The starting design was an antibody Fv directed at the thiamine biosynthesis protein ThiS from a Gammaproteobacteria bacterium, and it sat on the target mainly through its heavy-chain loops. All structures and binding outcomes described here were computed, not measured.

Target sequence: MLLKVNGDSVEIDDGSNIDELLDMLEIPKTKVAVELNGVVIPNSELLGKALKDQDILEIVRAIGGG

Starting design: VH: EVQLQQSGAELVRPGALVKLSCKASGFTSTLYAIHWVKQRPEQGLELIGWIVTWLGLEIYDPKFQDKASITADTSSNTAYLQLSSLTSEDTAVYYCARSEYKTMRYWGQGTTLTVSS VL: DIKMTQSPSSMSASLGESVTITCKASRDIKNYLSWYQQKPWKSPKTLIYYANRLMDGVPSRFSGSGSGQDYSLTISSLESDDTATYYCLQTSSSVRTFGSGTKLELK

Structure prediction before any mutation:
């Protein structure tokens, strides 16, 4: 499936979740905040949050470091 | 053309500090990490650490956390490796590699560091 | 840290033969394994990513296989240009780990 992450196109295997996306993008999930299709996703929900083709994500560094 | 251009060879004394650079050009994606890899003469490849350049997040192999400091300047597309308290064990070729999707897809030409007493 | 055990450390083979190099991870690395070729005095070259996907421009006689903890690089129809050292790399964990390398010489 094809996603948009911070404006860039990203390809990932079908059935992937946000946790797997962050892992593929080499991002420690404890150090970032994630917005999926305009909705902020809490760190506790990243593992279970499935991605769909054409999903739009914004990933930013979390305040307070980690 | 997609390139990683590393800074020139360095000859330094023990105890000194050196800063090596790796400039990326010709890329269209901004979602990448830069890895720094050490190779001593006739030895294998050894990861120093890496940085998610667009977030400024660095990770080190524990063996290098007191030796190395990795930074990036996104405005110039340049990553840096700073090595401190140099000893003869730091004599090596240092490679940068651009990682995309957890793969080192592009490699710099290497920088030779020689630490001589 | 994830330990990578690469074998053999060196090997010799004849032109046209097929060889297999293995890497075993100390835990499941979920196909986050890549293979690199390095010739003397040269930067490494990426051959295979995500366990079995060929980089653009890499001949199809290179193939990757495996899953979980056990991964292999197979080079079929060996050519003299394949004389090099080969490395695996796991990128499943934040502390990335190379295998120790396999020196391949053609006879």
């Amino acid at each position: 499936m094809l996603l948009k992450v911070n404006g860039d196109s990203v390809e990932i295997d079908d059935g992937s979740n946000i946790d797997e996306l962050l892992d593929m993008l080499e991002i420690p999930k404890t150090k970032v905040a994630v917005e999926l299709n305009g909705v902020v996703i809490p760190n506790s929900e990243l593992l279970g949050k499935a991605l769909k083709d054409q999903d739009i994500l914004e990933i930013v560094r979390a305040i307070g470091g980690g | 053309e997609v390139q990683l251009q590393q800074s020139g060879a360095e000859l330094v004394r023990p105890g000194a500090l050196v800063k090596l650079s790796c400039k990326a050009s010709g890329f269209t994606s901004t979602l990448y990490a830069i890895h720094w890899v050490k190779q001593r003469p006739e030895q294998g490849l050894e990861l120093i650490g890496w940085i998610v350049t667009w977030l400024g997040l660095e990770i080190y192999d524990p063996k290098f956390q007191d030796k190395a400091s990795i930074t990036a300047d996104t405005s110039s597309n340049t990553a840096y490796l700073q090595l401190s308290s140099l000893t003869s064990e730091d004599t090596a070729v240092y490679y940068c590699a651009r990682s995309e999707y957890k793969t080192m897809r592009y490699w710099g030409q290497g920088t030779t560091l020689t630490v001589s007493s | 840290d994830i330990k990578m055990t690469q074998s053999p450390s060196s090997m010799s083979a004849s032109l046209g033969e097929s060889v297999t190099i293995t890497c075993k991870a100390s835990r499941d690395i979920k196909n986050y394994l890549s293979w690199y070729q390095q010739k003397p005095w040269k930067s490494p070259k990426t051959l295979i990513y995500y366990a079995n996907r060929l980089m653009d421009g890499v001949p199809s006689r290179f193939s990757g296989s495996g899953s979980g903890q056990d991964y292999s690089l197979t080079i079929s129809s060996l050519e003299s240009d394949d004389t090099a050292t080969y490395y695996c790399l796991q990128t499943s964990s934040s502390v990335r780990t190379f295998g120790s390398g396999t020196k391949l010489e053609l006879k």

Binder residues carry H: for the heavy chain or L: for the light chain, while target residues have no prefix. Numbering is sequential along each chain.

In CDR-H1, H:T30 hydrogen-bonded to D8, and H:L31 lay against V5 and D8. CDR-H2 set H:W54, H:L55, H:L57 and H:I59 across a patch formed by I27, P28, K31, I59, V60 and R61. In CDR-H3, H:Y101 rested on M24 and H:K102 formed a salt bridge with D23. Several loops converged on E26, which touched H:W50, hydrogen-bonded to H:S99 and paired its charge with L:R96.

Round 1 tried H:G56D, which seemed to leave predicted complex formation unaffected relative to the reference, meaning the best design so far. Glycine and aspartate both made a backbone hydrogen bond to R61. The new carboxylate found no salt bridge with that arginine, and the starting design remained the reference.

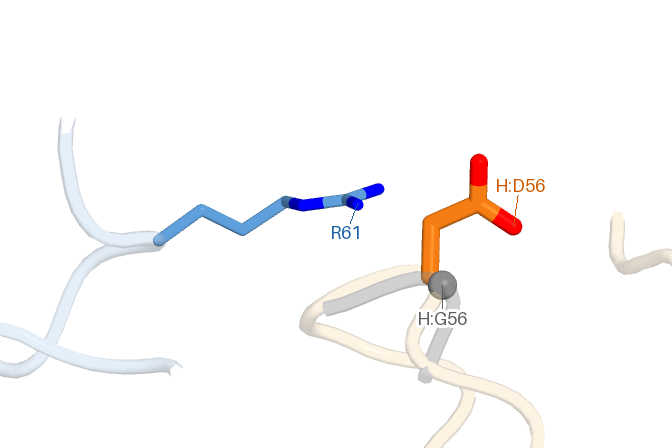
H:G56D beside R61, with the old residue in gray, the new side chain in orange and the target in blue. These views use one predicted model apiece and draw its polar contacts as dashes; the discussion ignores those that don't recur across predictions.

With H:L55F in round 2, the modelled interaction was essentially undisturbed. Leucine had touched I27 and V60, whereas the larger ring met I27, K31, V32 and R61, keeping the backbone hydrogen bond to R61. Elsewhere, H:L31 gained L25 and H:L57 lost K31. These shifts apparently balanced out, and the change was dropped.

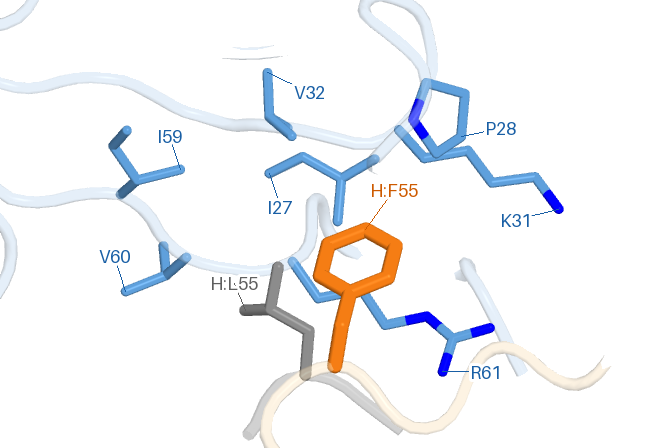
H:L55F among target residues I27, K31, V32, V60 and R61.

Round 3 combined H:G56Y with L:S94N, and the predicted hold on the target became tighter. Tyrosine simply preserved the backbone bond to R61. In CDR-L3, asparagine grazed P28, where serine had made no steady contact. These contacts explain little of the gain, and neither change can be credited alone. Both entered the new reference.

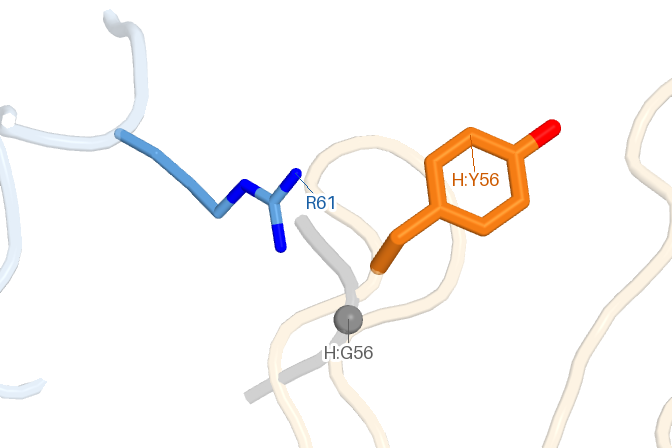
H:G56Y next to the target's R61.

When H:L55F was tried on this new reference in round 4, the binder was predicted to end up binding far worse. Leucine's contacts with I27, I59 and V60 gave way to contacts with P28, K31, V32 and R61. Despite a backbone bond to R61 and some gains elsewhere, H:L57 lost K31 and L:Y32 lost a hydrogen bond to D23. Unlike in round 2, the ring abandoned I27, so leaving this hydrophobic patch may explain why the same change now cost so much. Leucine stayed.

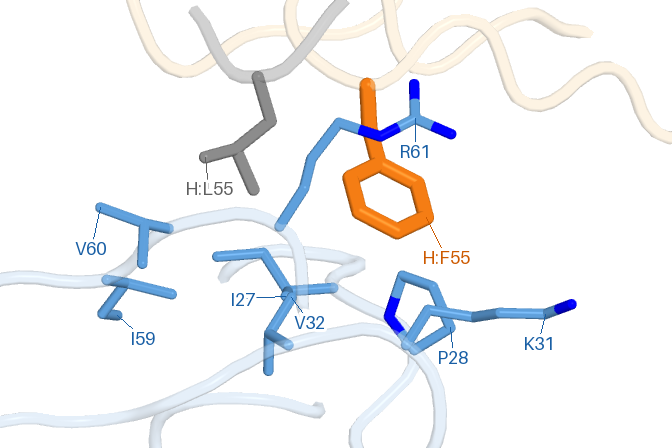
H:L55F with I27, P28, K31, V32, I59, V60 and R61 of the target.

The round 5 variant, carrying H:L31Q and H:V52A, looked like a far worse binder than the reference in the prediction. H:L31 had covered V5 and D8, and H:V52 had brushed E26 and I27. The variant could not be placed reliably on the target, so its contacts are unknown. A polar glutamine and a smaller alanine plausibly removed useful nonpolar surface, but their effects cannot be separated. Both were discarded.

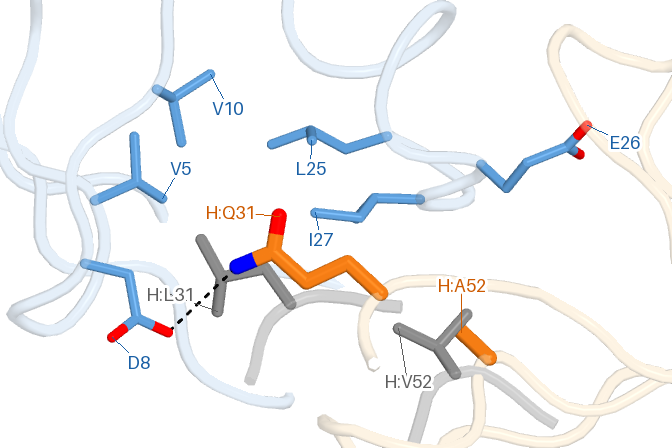
H:L31Q and H:V52A near target residues V5, D8, E26 and I27.

Round 6, H:Y56R with H:Y101S, went down as no real change in computed binding. Arginine kept the backbone bond to R61. Serine gave up tyrosine's packing against M24 but made backbone hydrogen bonds with M24 and E26, while H:W50 and H:L57 picked up P28. Those additions may have offset the missing ring. The reference stood.

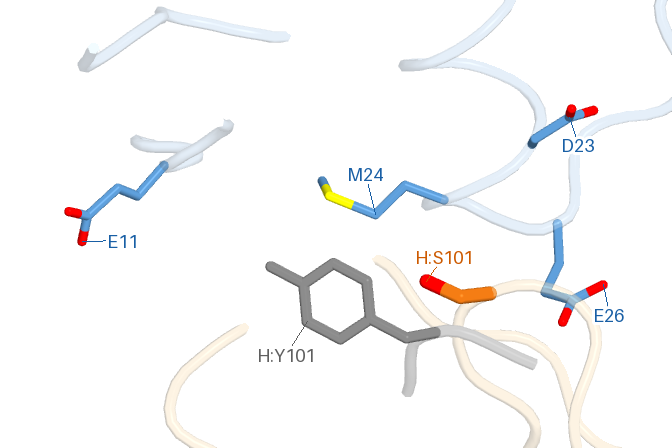
H:Y101S alongside D23, M24 and E26 of the target.

Relative to the reference, H:Y56D in round 7 seemed neither to favor nor to disfavor the modelled complex, and it was not kept. The backbone bond to R61 persisted again. Glycine, tyrosine, arginine and aspartate had all supported it, suggesting that this position worked through its main chain, with little regard for side-chain size or charge.

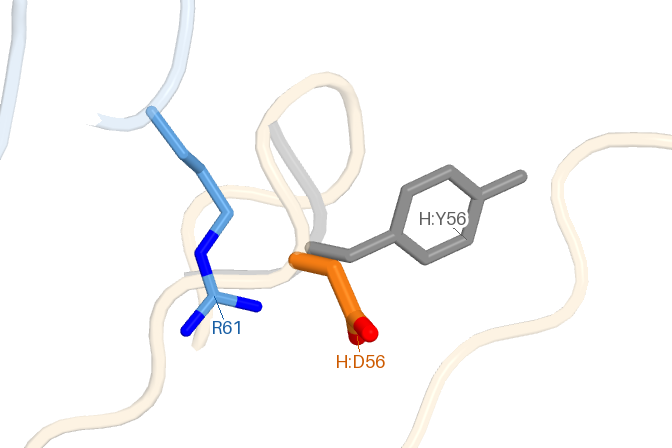
H:Y56D shown with the target's R61.

Owing to H:L55A and H:L57F together, the predicted interaction was undermined in round 8. Alanine only skimmed R61, leaving behind leucine's contacts with I27, I59 and V60. H:F57 kept K31 and exchanged R61 for P28. Farther away, H:L31 lost D8 and L:Y32 lost its bond to D23. A methyl group was probably too short to cover the hydrophobic patch, although H:L57F may share the blame. Neither was retained.

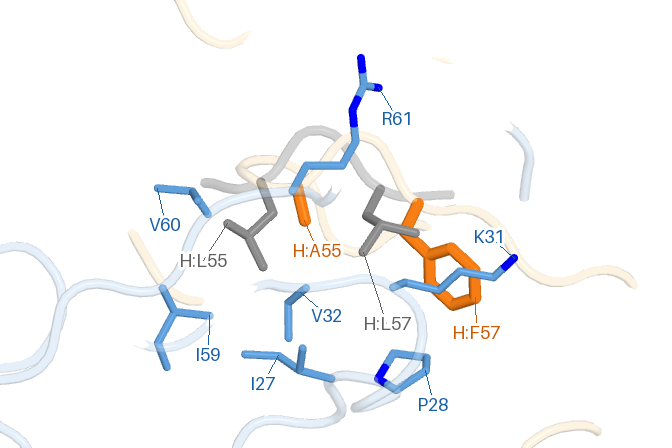
H:L55A and H:L57F among target residues I27, P28, K31, I59, V60 and R61.

Round 9 paired H:L55F with H:E100V, and the expected hold on the target was much looser. In the reference, H:L55 lay on I27, I59 and V60, and H:E100 in CDR-H3 made only glancing contact with E26. No trustworthy arrangement emerged for the variant, which was rejected. Since H:L55F alone had been very costly on this reference, the result says little about the valine.

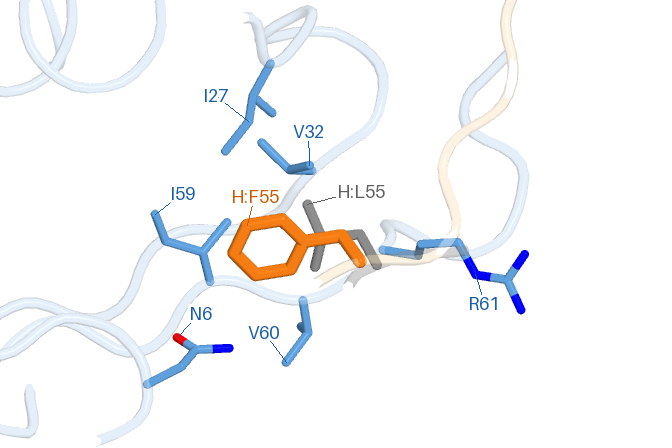
H:L55F, with the variant laid onto the earlier design's pose, near I27, V32, I59, V60 and R61.

As for H:W54F with H:Y101H in round 10, the binder was predicted to bind about as well as before. Phenylalanine retained tryptophan's contact with I27 but not with N6. Histidine still leaned on M24 and added a hydrogen bond between their backbones. Smaller rings seemed adequate as a pair but offered no advantage, so the reference was kept.

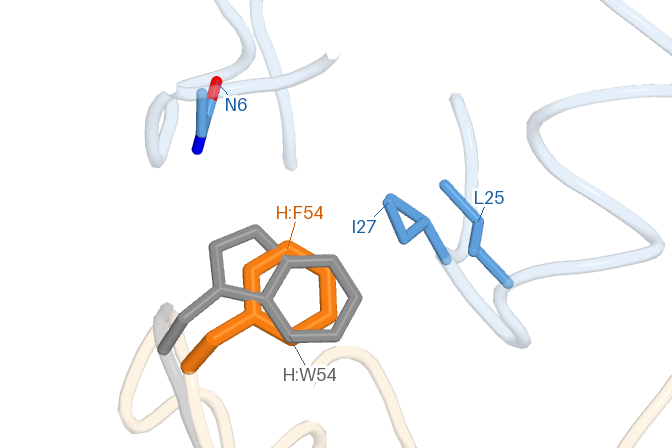
H:W54F beside target residues N6, L25 and I27.

The H:S29A variant of round 11 looked like neither a better nor a worse binder in the model. This CDR-H1 serine had scarcely reached D8, and alanine made no lasting contact, as might be expected at the rim of an interface. H:T30 lost a backbone bond to D8 and H:K102 lost its packing against E26, while H:L31, H:A33 and H:W50 gained contacts. The change was not carried forward.

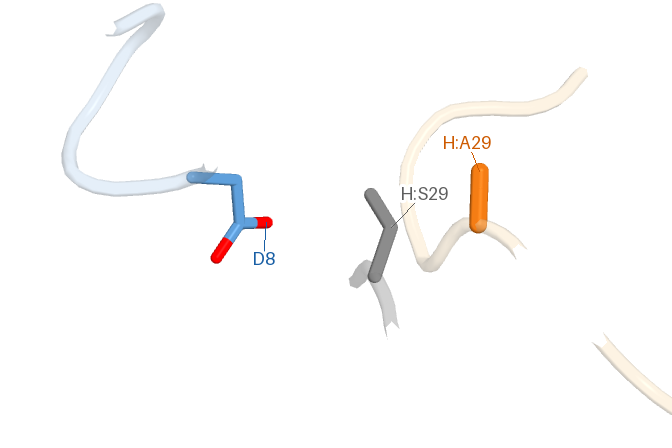
H:S29A near the target's D8.

Round 12, H:L55Y with H:Y56L, marked a large regression from the reference in predicted binding. The original residues had supplied packing against I27, I59 and V60 and the backbone bond to R61, but the variant's placement was too uncertain to interpret. Given the earlier tolerance at H:56, the bulky, polar-tipped tyrosine at H:55 is the likelier cause, though it was not tested alone. Both changes were set aside.

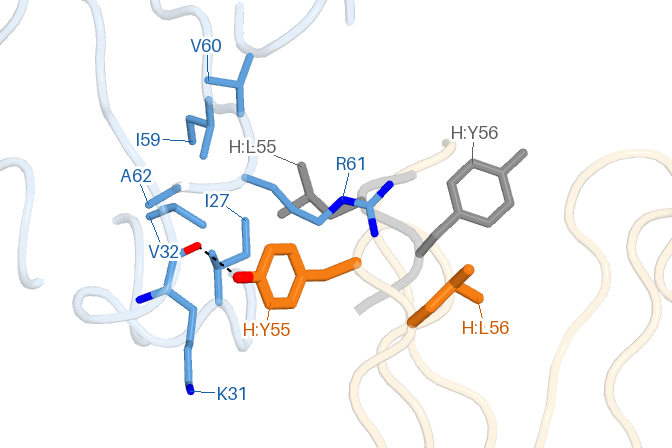
H:L55Y and H:Y56L with target residues I27, K31, V32, I59, V60 and R61.

Compared with the reference, H:K102Q in round 13 appeared to leave computed complex formation unaffected. Lysine's salt bridge with D23 was replaced by a hydrogen bond to that residue's backbone, and its packing against E26 by a backbone hydrogen bond. H:Y101 also gained a main-chain bond with M24. Neutral hydrogen bonds apparently made up for the lost charge pair, and lysine stayed in the reference.

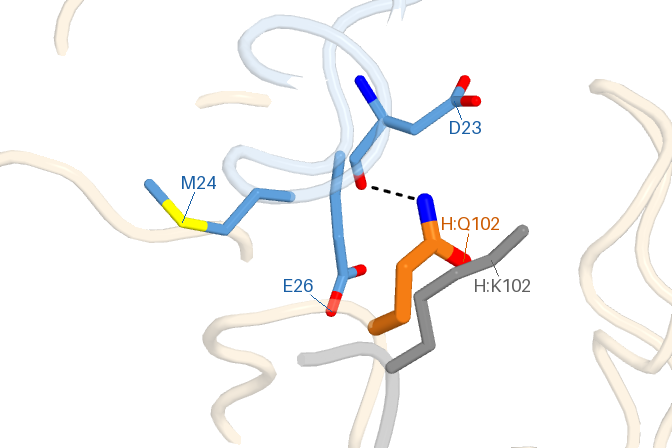
H:K102Q facing D23, M24 and E26 of the target.

Through H:Y101W in round 14, the predicted interaction was reinforced. Tyrosine had rested on M24 alone, whereas tryptophan spanned M24 and V10. L:Y32 gained packing against M24 while losing its bond to D23, and H:W50 slipped off E26. The broader indole ring probably helped by covering nonpolar surface on both the target's helix and its strand. This variant became the reference.

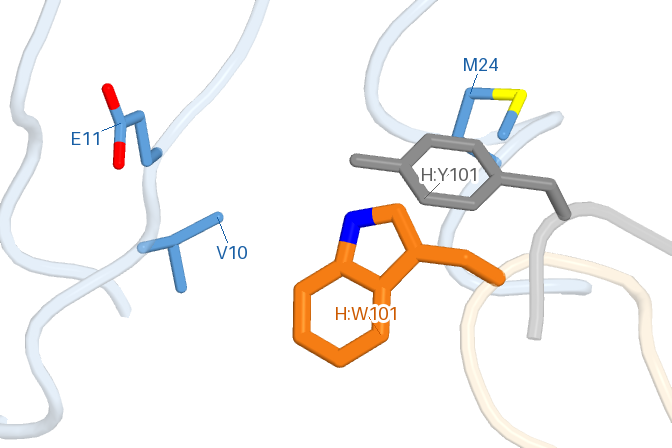
H:Y101W with target residues V10, E11 and M24.

Round 15 tried H:K102Q again, now beside H:W101, and the modelled hold on the target grew tighter. Glutamine gave up the D23 salt bridge and a backbone bond to E26, but still lay against D23, M24 and E26 and hydrogen-bonded to the backbones of D23 and M24. In addition, H:H35 bonded to E26, H:W50 bonded to the E26 backbone, and H:V52 settled against I27. The contrast with round 13 suggests that the neighbouring tryptophan let glutamine support a closer fit. The change was kept.

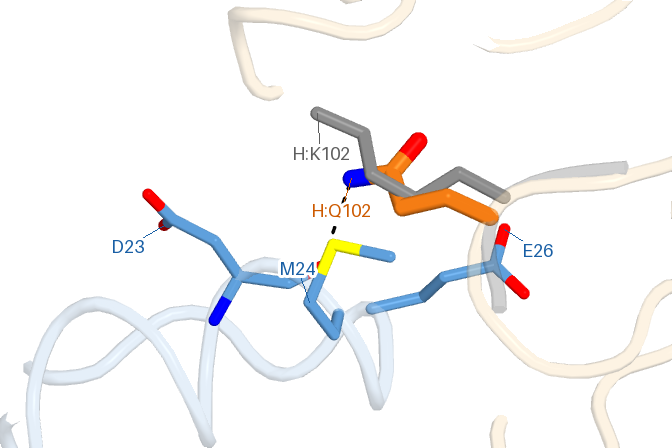
H:K102Q shown with target residues D23, M24 and E26.

The best design overall thus carried H:G56Y, H:Y101W, H:K102Q and L:S94N. It was predicted to bind far better than the start, with a confidently modelled interface.

Final design: VH: EVQLQQSGAELVRPGALVKLSCKASGFTSTLYAIHWVKQRPEQGLELIGWIVTWLYLEIYDPKFQDKASITADTSSNTAYLQLSSLTSEDTAVYYCARSEWQTMRYWGQGTTLTVSS VL: DIKMTQSPSSMSASLGESVTITCKASRDIKNYLSWYQQKPWKSPKTLIYYANRLMDGVPSRFSGSGSGQDYSLTISSLESDDTATYYCLQTSSNVRTFGSGTKLELK

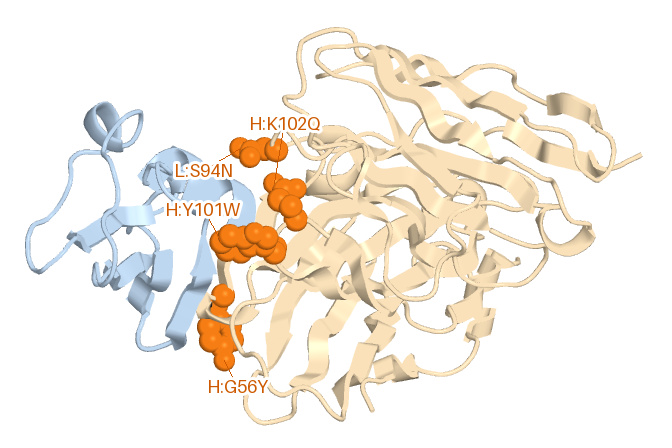
The whole final complex, with the target in pale blue, the binder in pale orange and side chains that differ from the start as orange spheres.

Against this target, the predictions favored hydrophobic contact on two patches, with polar partners around E26. One patch took a large aromatic residue at H:101, where tryptophan ultimately reached V10, I12, L21, M24 and L25. It did best beside glutamine at H:102, which bonded to the backbone of the target's helix. The other patch, around I27 and I59, preferred leucine at H:55, supported by H:V52 and an aromatic ring at H:54.

E26 was held by hydrogen bonds from H:H35, H:W50 and H:S99 and a salt bridge from L:R96. H:T30 and H:L31 covered the region of V5 and D8, while H:I59 and L:N94 met P28, although none of these was tested alone. H:56 accepted varied side chains, and H:29 tolerated alanine.

The predictions argued against aromatic residues at H:55. From paired changes only, they also cautioned against shrinking H:55 or H:52 and against making H:31 polar. Finally, they favored judging each side chain in its current surroundings, since a change that was neutral on one reference could help or harm on another.